A surface that mixes charged groups, exposed hydrophobic side chains and open stretches of backbone poses an awkward chemical problem. A binder has to cover the greasy parts while replacing the hydrogen bonds that the polar parts would otherwise make with water. The target here, a preprotein translocase from Actinomycetes (possibly just one domain of it), offered such a site, spread over strands, loops and a helical segment.

Target sequence: MSAEDLSEQEVFERFEGMLRDWLRDSGGTRIDIDYHAIHRTGFITNWLTINGQRKGVLLPAKMDFTMDDLRPAQVDPHRGAWLYSHLWMDAFDGVLHQESDWMREPVINGDPAGDQDAAVELRLHPRDPEFIPEWMATKAAAFHKKEEARARRRERDRARRERKKAEAAQATQEAATHTANTNEDGQ

Starting minibinder, 88 residues: ALEQYAALYRHQVLEVTSRKRRKLGQLLFQINLVIADYEAAGGRGLREAQQIITRLTEQAARQLVIYAEIGEEDHRARVRRLDRRLAQ

Backbone model:
Amino acid sequence: MSAEDLSEQEVFERFEGMLRDWLRDSGGTRIDIDYHAIHRTGFITNWLTINGQRKGVLLPAKMDFTMDDLRPAQVDPHRGAWLYSHLWMDAFDGVLHQESDWMREPVINGDPAGDQDAAVELRLHPRDPEFIPEWMATKAAAFHKKEEARARRRERDRARRERKKAEAAQATQEAATHTANTNEDGQ
Amino acid sequence: ALEQYAALYRHQVLEVTSRKRRKLGQLLFQINLVIADYEAAGGRGLREAQQIITRLTEQAARQLVIYAEIGEEDHRARVRRLDRRLAQ
């Protein structure tokens, strides 16, 4: 069965099973996952609680891939895709919990979301207006303004290159005509 | 048809690149935590900190290879689905 055909429930349960086995083998008592995401970027931090202390950890690649399938499977037609999610499991019961936030600005390795990320996220995962937070609307608008300016600059540069190409072609033609006229006159 | 296949290749490149950047960001974050613990210990345990950073780097490097492999498998599956769709 390809990952593309899995329901949200199937993805959730698959990740839960993987995480349960991983947590049991770790000897820890709890795992917390902070998942910031927007467009194709994201920042995920994993925290293992062991002997009462929180410790940053890396999860195996197959678990990361399975976890990455959650967000696309959880897209809501009115709210879009969540921008932050907290997932956790206590070793005692092995039950995966998830609490998502569609409105929070994600923090990517210490930085807020970029303007392009906001614009592309809204295009890929459309939202009703009431679910578009002000920070997201502001950044998407700023990106569109920059794209308009870049498009105008690109057109100006193309026009300049075409003028230079036409000027070079005319200079070559004028030089060829001059050479031909000079040969005729020099006789 | 060519445009649909080209879109699949663009998707594959972008997805693999994005996953690699995310893993490298996680590695950097973990390295910074190890450095913070070393500094909080007054600079004691340098050898242990170096060993931890080395293991994190080796784990991340191996995982980046696995991400590329899984991305290739996913891409081939998407190409097969497009092939079936166009054959109908």

The binder met this site with two helices. Helix 1 reached from target Arg40 across the strand carrying Phe43 and Trp47, while helix 2 lay along target Leu58 to Phe65. Each candidate was made from, and compared with, the best design so far, called the parent sequence. Every structure and every verdict on binding came from computation, and none was measured.

## Candidate 1: L14I and Q30R

The variant combining L14I and Q30R was predicted to bind the target less avidly than the parent sequence. On helix 1, Leu14 had rested against target Arg40, and Gln30 had fitted along target Gly56, Val57 and Leu58, hydrogen bonding to the Val57 backbone. The variant could not be placed reliably on the target, so its contacts were unknown. A long, charged arginine may have suited that loop poorly, or the branched isoleucine may have disturbed the helix, but the effects could not be separated. Neither edit was kept.

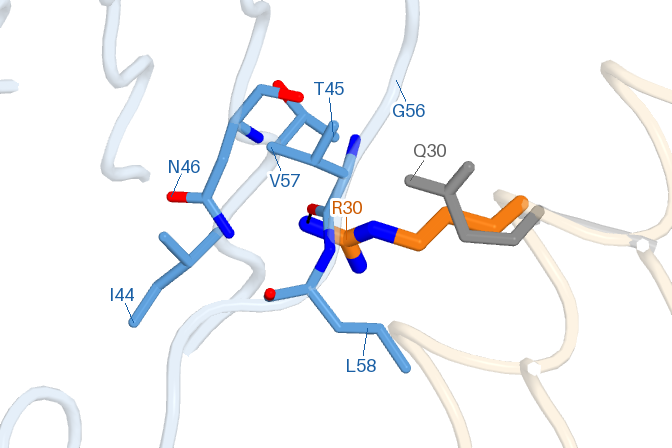
Q30R beside target Ile44, Thr45, Asn46, Gly56, Val57 and Leu58, with the old side chain in gray, the new one in orange and the target's residues in blue. Throughout, dashed lines are the polar contacts of just the one model drawn; only those that persist from model to model count as bonds in the text.

## Candidate 2: Y67M

When it came to Y67M, predicted binding got worse. Tyr67 on helix 2 had lain against target Ala61, Asp64 and Phe65 and formed a hydrogen bond to Asp64. Methionine has neither the ring nor the hydroxyl, which this parent sequence may have relied on, although no trustworthy model of the new complex was available to confirm that. The edit was set aside.

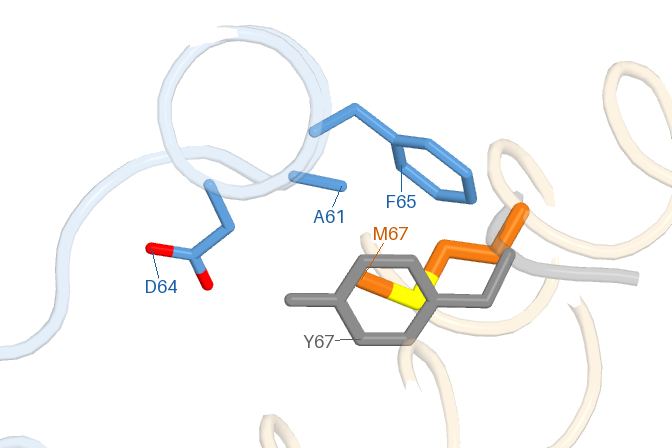
Y67M, superimposed on the parent's pose, with target Ala61, Asp64 and Phe65.

## Candidate 3: R19I

Were R19I adopted, the prediction ran, the target would be held more weakly. Arg19 on helix 1 had both leaned on target Phe65 and formed a salt bridge with Asp68. Isoleucine is shorter and uncharged, so losing the bridge was a plausible cause, though the variant's binding geometry remained uncertain. Arg19 stayed.

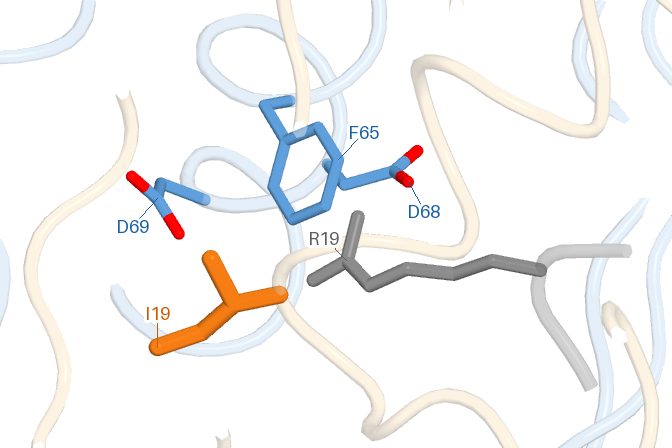
R19I, overlaid on the parent's pose, with target Phe65, Asp68 and Asp69.

## Candidate 4: Y67I

In the presence of Y67I, modelled binding appeared diminished. Like methionine, isoleucine could not reproduce the tyrosine's hydrogen bond to target Asp64, and it offered less surface to Ala61 and Phe65. Again no dependable arrangement emerged. The two results suggested that hydrophobic character alone was not enough at position 67 in this parent sequence, which was left unchanged.

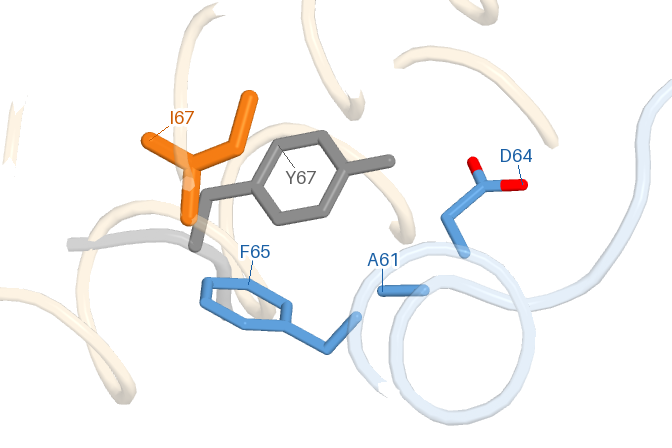
Y67I, superimposed on the parent's pose, near target Ala61, Asp64 and Phe65.

## Candidate 5: F29Y

Our calculations indicated that F29Y disfavored complex formation. Phe29 on helix 1 had nestled against Phe43, Thr45 and Trp47, which share one face of a target strand. Tyrosine adds only a hydroxyl, but that group needs room and, once removed from water, a hydrogen-bonding partner. It may have found neither, though the model was too uncertain to tell. Phe29 was retained.

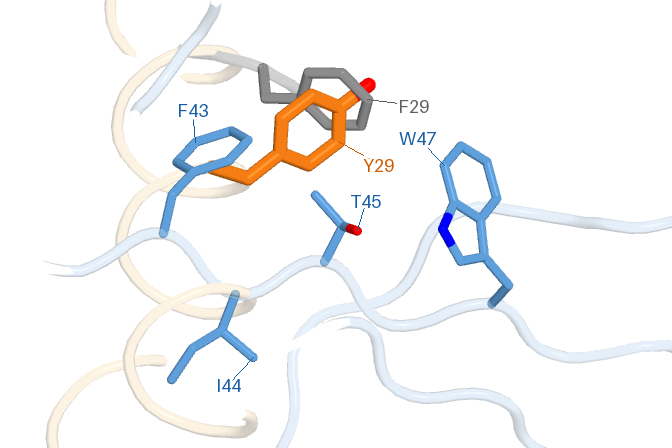
F29Y, overlaid on the parent's pose, with target Phe43, Ile44, Thr45 and Trp47.

## Candidate 6: I66E

Judged against the parent sequence, the I66E variant's predicted hold on the target was firmer. Ile66 on helix 2 had pressed against target Ala61, whereas the glutamate only grazed it. Elsewhere, binder Ile70 settled onto target Ala61 and Lys62, binder Arg22 gained a hydrogen bond to target Tyr35, and binder Gln30 lost touch with target Leu58.

The benefit therefore seemed indirect: a water-friendly residue at the rim may have let its neighbors seat better. I66E entered the parent sequence.

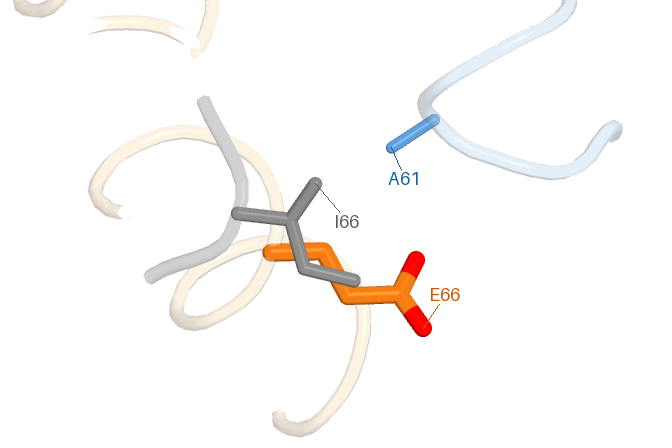
I66E next to target Ala61.

## Candidate 7: L33F

The L33F variant was expected to bind far less avidly than the parent sequence. Leu33 on helix 1 had sat against target Trp47. Aromatic rings can pair well, but only with suitable spacing and angles, and the larger, stiffer phenylalanine may not have fitted. No credible bound structure was obtained, and leucine stayed.

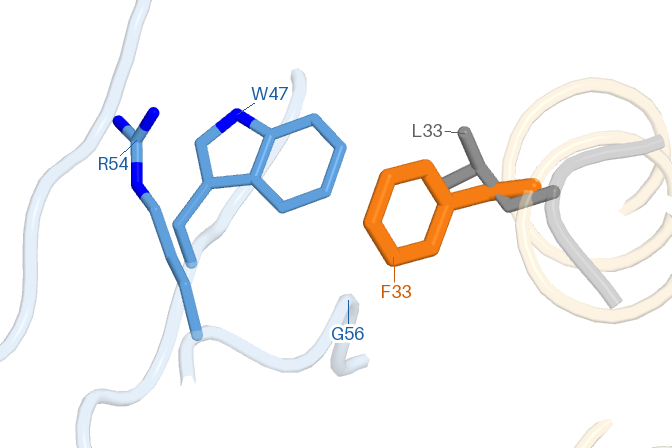
L33F with target Trp47, Arg54 and Gly56.

## Candidate 8: R22A

As for R22A, computed binding got much worse. Arg22 on helix 1 had hydrogen bonded to target Tyr35, lain over Gly42 and formed a salt bridge with Asp68. The variant's position on the target was unresolved, but alanine's methyl group has neither the reach nor the charge for those jobs, which probably explained the large loss. The edit was rejected.

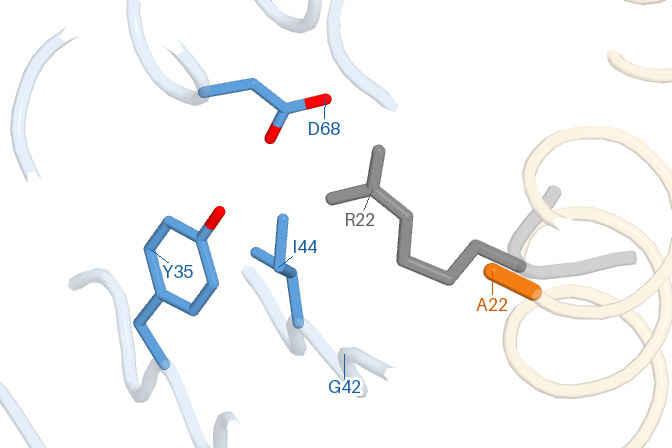
R22A among target Tyr35, Gly42, Ile44 and Asp68.

## Candidate 9: Q63D

With Q63D adopted, the target was predicted to be held about equally tightly. Gln63 on helix 2 had hydrogen bonded to the backbone of target Leu59, and the shorter aspartate gave that up for contact with Ala61. Binder Gln30 regained target Leu58, while binder Ile70 slipped off Ala61. These exchanges apparently balanced, and the parent sequence kept Gln63.

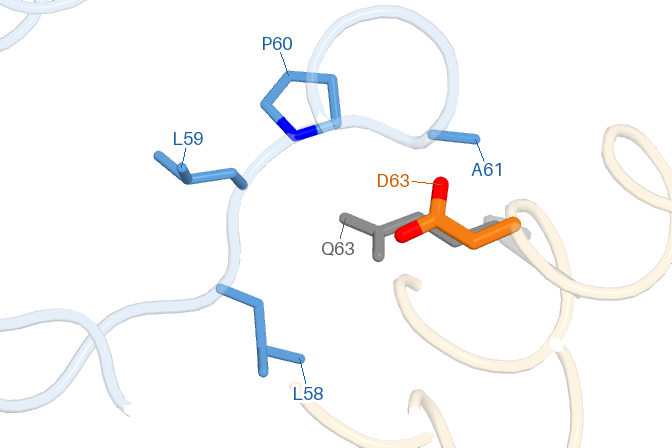
Q63D alongside target Leu58, Leu59, Pro60 and Ala61.

## Candidate 10: D74R

In the presence of D74R, predicted binding appeared greatly enhanced. Asp74 on helix 2 had made no lasting contact with the target. Arginine reached across to form salt bridges with target Glu4 and Asp69 and rested against Phe65. Binder Glu15 also picked up contact with target Phe65, and binder Arg78 with target Glu4, although binder Ser18 lost its hydrogen bond to the backbone of target Arg40.

The likely explanation was that a short, negative side chain facing an acidic patch had become a long, positive one. Positions just out of contact can be valuable when a longer residue spans the gap. D74R was carried forward.

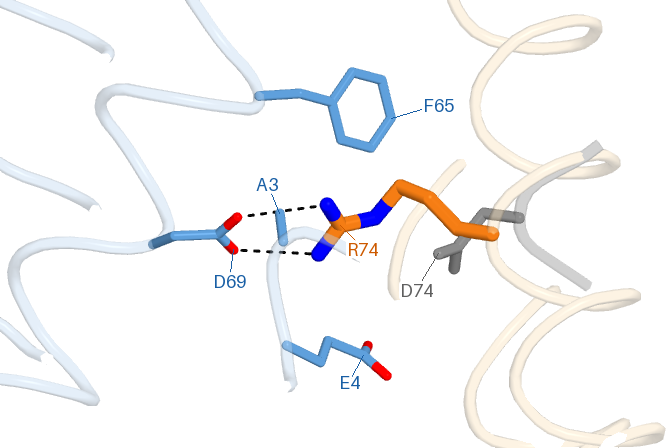
D74R with target Ala3, Glu4, Phe65 and Asp69.

## Candidate 11: Q30L

The calculations indicated that Q30L favored complex formation. By this stage, binder Gln30 touched only target Gly56 and no longer made its original backbone hydrogen bond. Leucine covered target Gly56, Val57 and Leu58, and binder Gln26 also came against Leu58. An amide without a partner is costly to bury, so a nonpolar side chain probably matched this hydrophobic loop better. That reading was also compatible with the earlier candidate containing Q30R. Q30L joined the parent sequence.

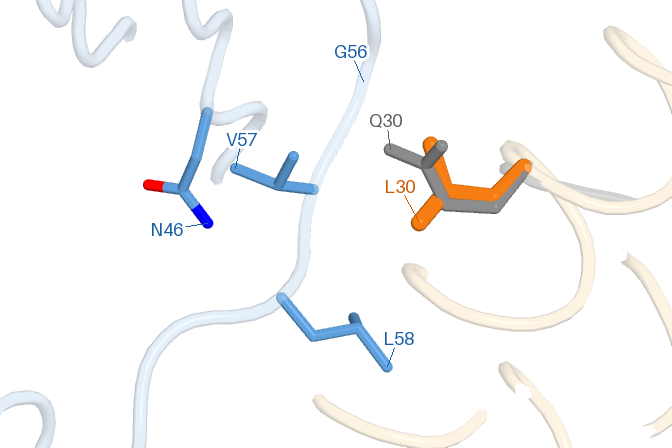
Q30L beside target Asn46, Gly56, Val57 and Leu58.

## Candidate 12: L28H

Set against the parent sequence, the L28H variant's computed hold was neither firmer nor looser. Leu28 on helix 1 had no consistent partner on the target, and histidine merely brushed Asn109 in a target loop. The position seemed too peripheral for this swap to matter, and it was not kept.

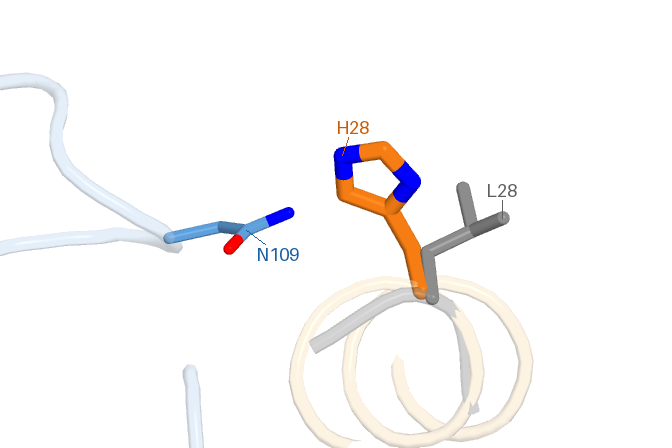
L28H near target Asn109.

## Candidate 13: A60V

The A60V variant was predicted to bind about as well as the parent sequence. At this position on helix 2, alanine and valine alike only skimmed target Leu58. Binder Arg22 recovered its intermittent hydrogen bond to target Tyr35, and binder Glu66 met target Ala61. In return, binder Leu30 left target Val57, and binder Gln59 lost a hydrogen bond to the Leu58 backbone. With no clear net gain, the parent sequence stood.

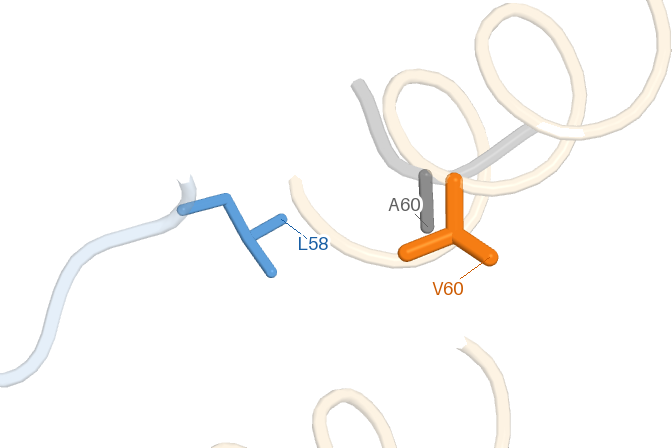
A60V next to target Leu58.

## Candidate 14: Q63H

When it came to Q63H, modelled binding stayed about where it was. Histidine preserved the glutamine's hydrogen bond to the backbone of target Leu59 and added contact with Leu58 and Pro60. One helical turn away, however, binder Gln59 lost both its packing and its backbone hydrogen bond with target Leu58. The ring seemed to gain at its neighbor's expense, and Gln63 remained.

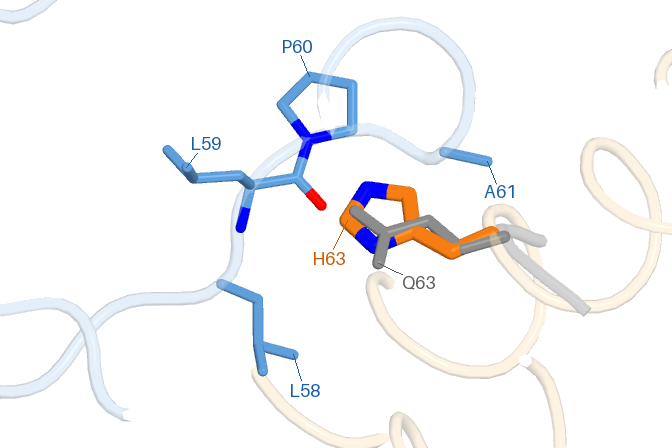
Q63H with target Leu58, Leu59, Pro60 and Ala61.

## Candidate 15: S18N

Were S18N adopted, the target would be held about as tightly, according to the prediction. Ser18 on helix 1 was by now scarcely in contact with target Arg40. Asparagine lay against it and hydrogen bonded to its backbone, while binder Arg22 again reached target Tyr35. These added contacts did not explain the flat result, although exposed hydrogen bonds often do little more than replace bonds to water. Serine was retained.

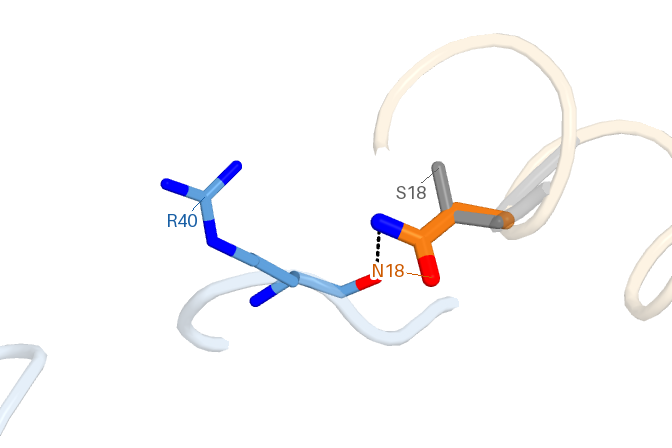
S18N beside target Arg40.

## Candidate 16: A60V and Y67M

With A60V and Y67M both present, computed binding appeared enhanced. Binder Val60 still only grazed target Leu58. Met67 kept the tyrosine's contact with target Phe65 but gave up Ala61 and Asp64, including the hydrogen bond. Binder Glu15 moved from target Phe65 to a salt bridge with Arg40, and binder Arg22 bonded to target Tyr35. Meanwhile, binder Lys23 lost a hydrogen bond to the backbone of target Leu59, and binder Leu30 parted from target Val57.

A60V alone had been neutral in this same parent sequence, whereas Y67M alone had been unfavorable in the starting design. Perhaps the intervening edits, such as the arginine now also touching target Phe65, had made the tyrosine dispensable, or perhaps valine and methionine worked together. The contacts did not settle the matter, and both edits were carried forward as a pair.

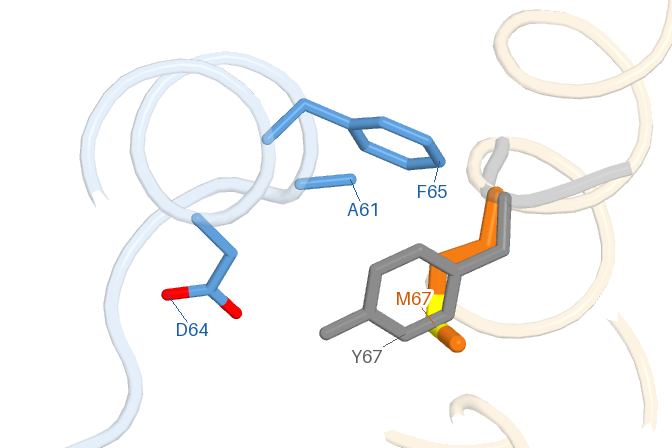
Y67M with target Ala61, Asp64 and Phe65.

## Candidate 17: L14E

Our calculations indicated that L14E was roughly neutral toward complex formation. Glutamate on helix 1 maintained the leucine's packing against target Arg40 and added a salt bridge to it, while binder Glu66 came against target Ala61. Because binder Glu15 already paired with Arg40, another carboxylate may have had little to add. Leu14 stayed.

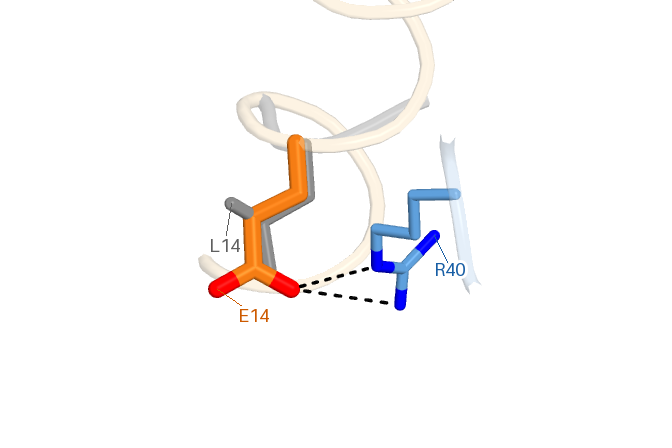
L14E next to target Arg40.

## What the predictions favored

The best design overall was candidate 16, which carried Q30L, A60V, I66E, Y67M and D74R. It was predicted to bind far better than the start, and its interface was modelled with confidence.

Final sequence: ALEQYAALYRHQVLEVTSRKRRKLGQLLFLINLVIADYEAAGGRGLREAQQIITRLTEQVARQLVEMAEIGEERHRARVRRLDRRLAQ

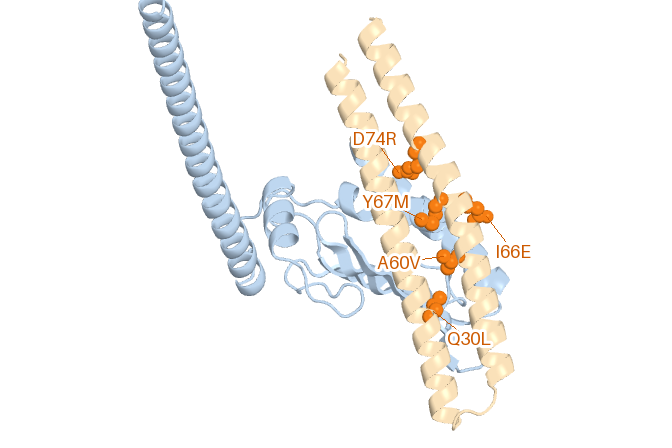
The whole final complex, with the target in pale blue, the binder in pale orange and the side chains that differ from the start as orange spheres.

The predictions favored long, positive side chains opposite the target's acidic helical segment. In the final model, binder Arg19 and Arg22 paired with target Asp68, Lys23 with Asp64, and Arg74 with Asp69. They also favored closely fitted nonpolar residues: binder Phe29 and Leu33 on the strand bearing target Trp47, Leu30 on the Gly56 to Leu58 loop, and Met67 and Ile70 around Phe65. Binder Gln26 and Gln63 supplied hydrogen bonds to the target backbone, and glutamate was preferred to isoleucine at position 66. Extra polar contacts to target Arg40 from binder positions 14 and 18 brought no clear benefit.

The changes to avoid, by these predictions, were trading binder Arg19 or Arg22 for short nonpolar residues, leaving an aspartate at position 74, adding a hydroxyl to Phe29 and enlarging Leu33 to phenylalanine. Position 67 depended on its surroundings, with tyrosine favored in the starting design and methionine coming out ahead only alongside Val60 in the later background.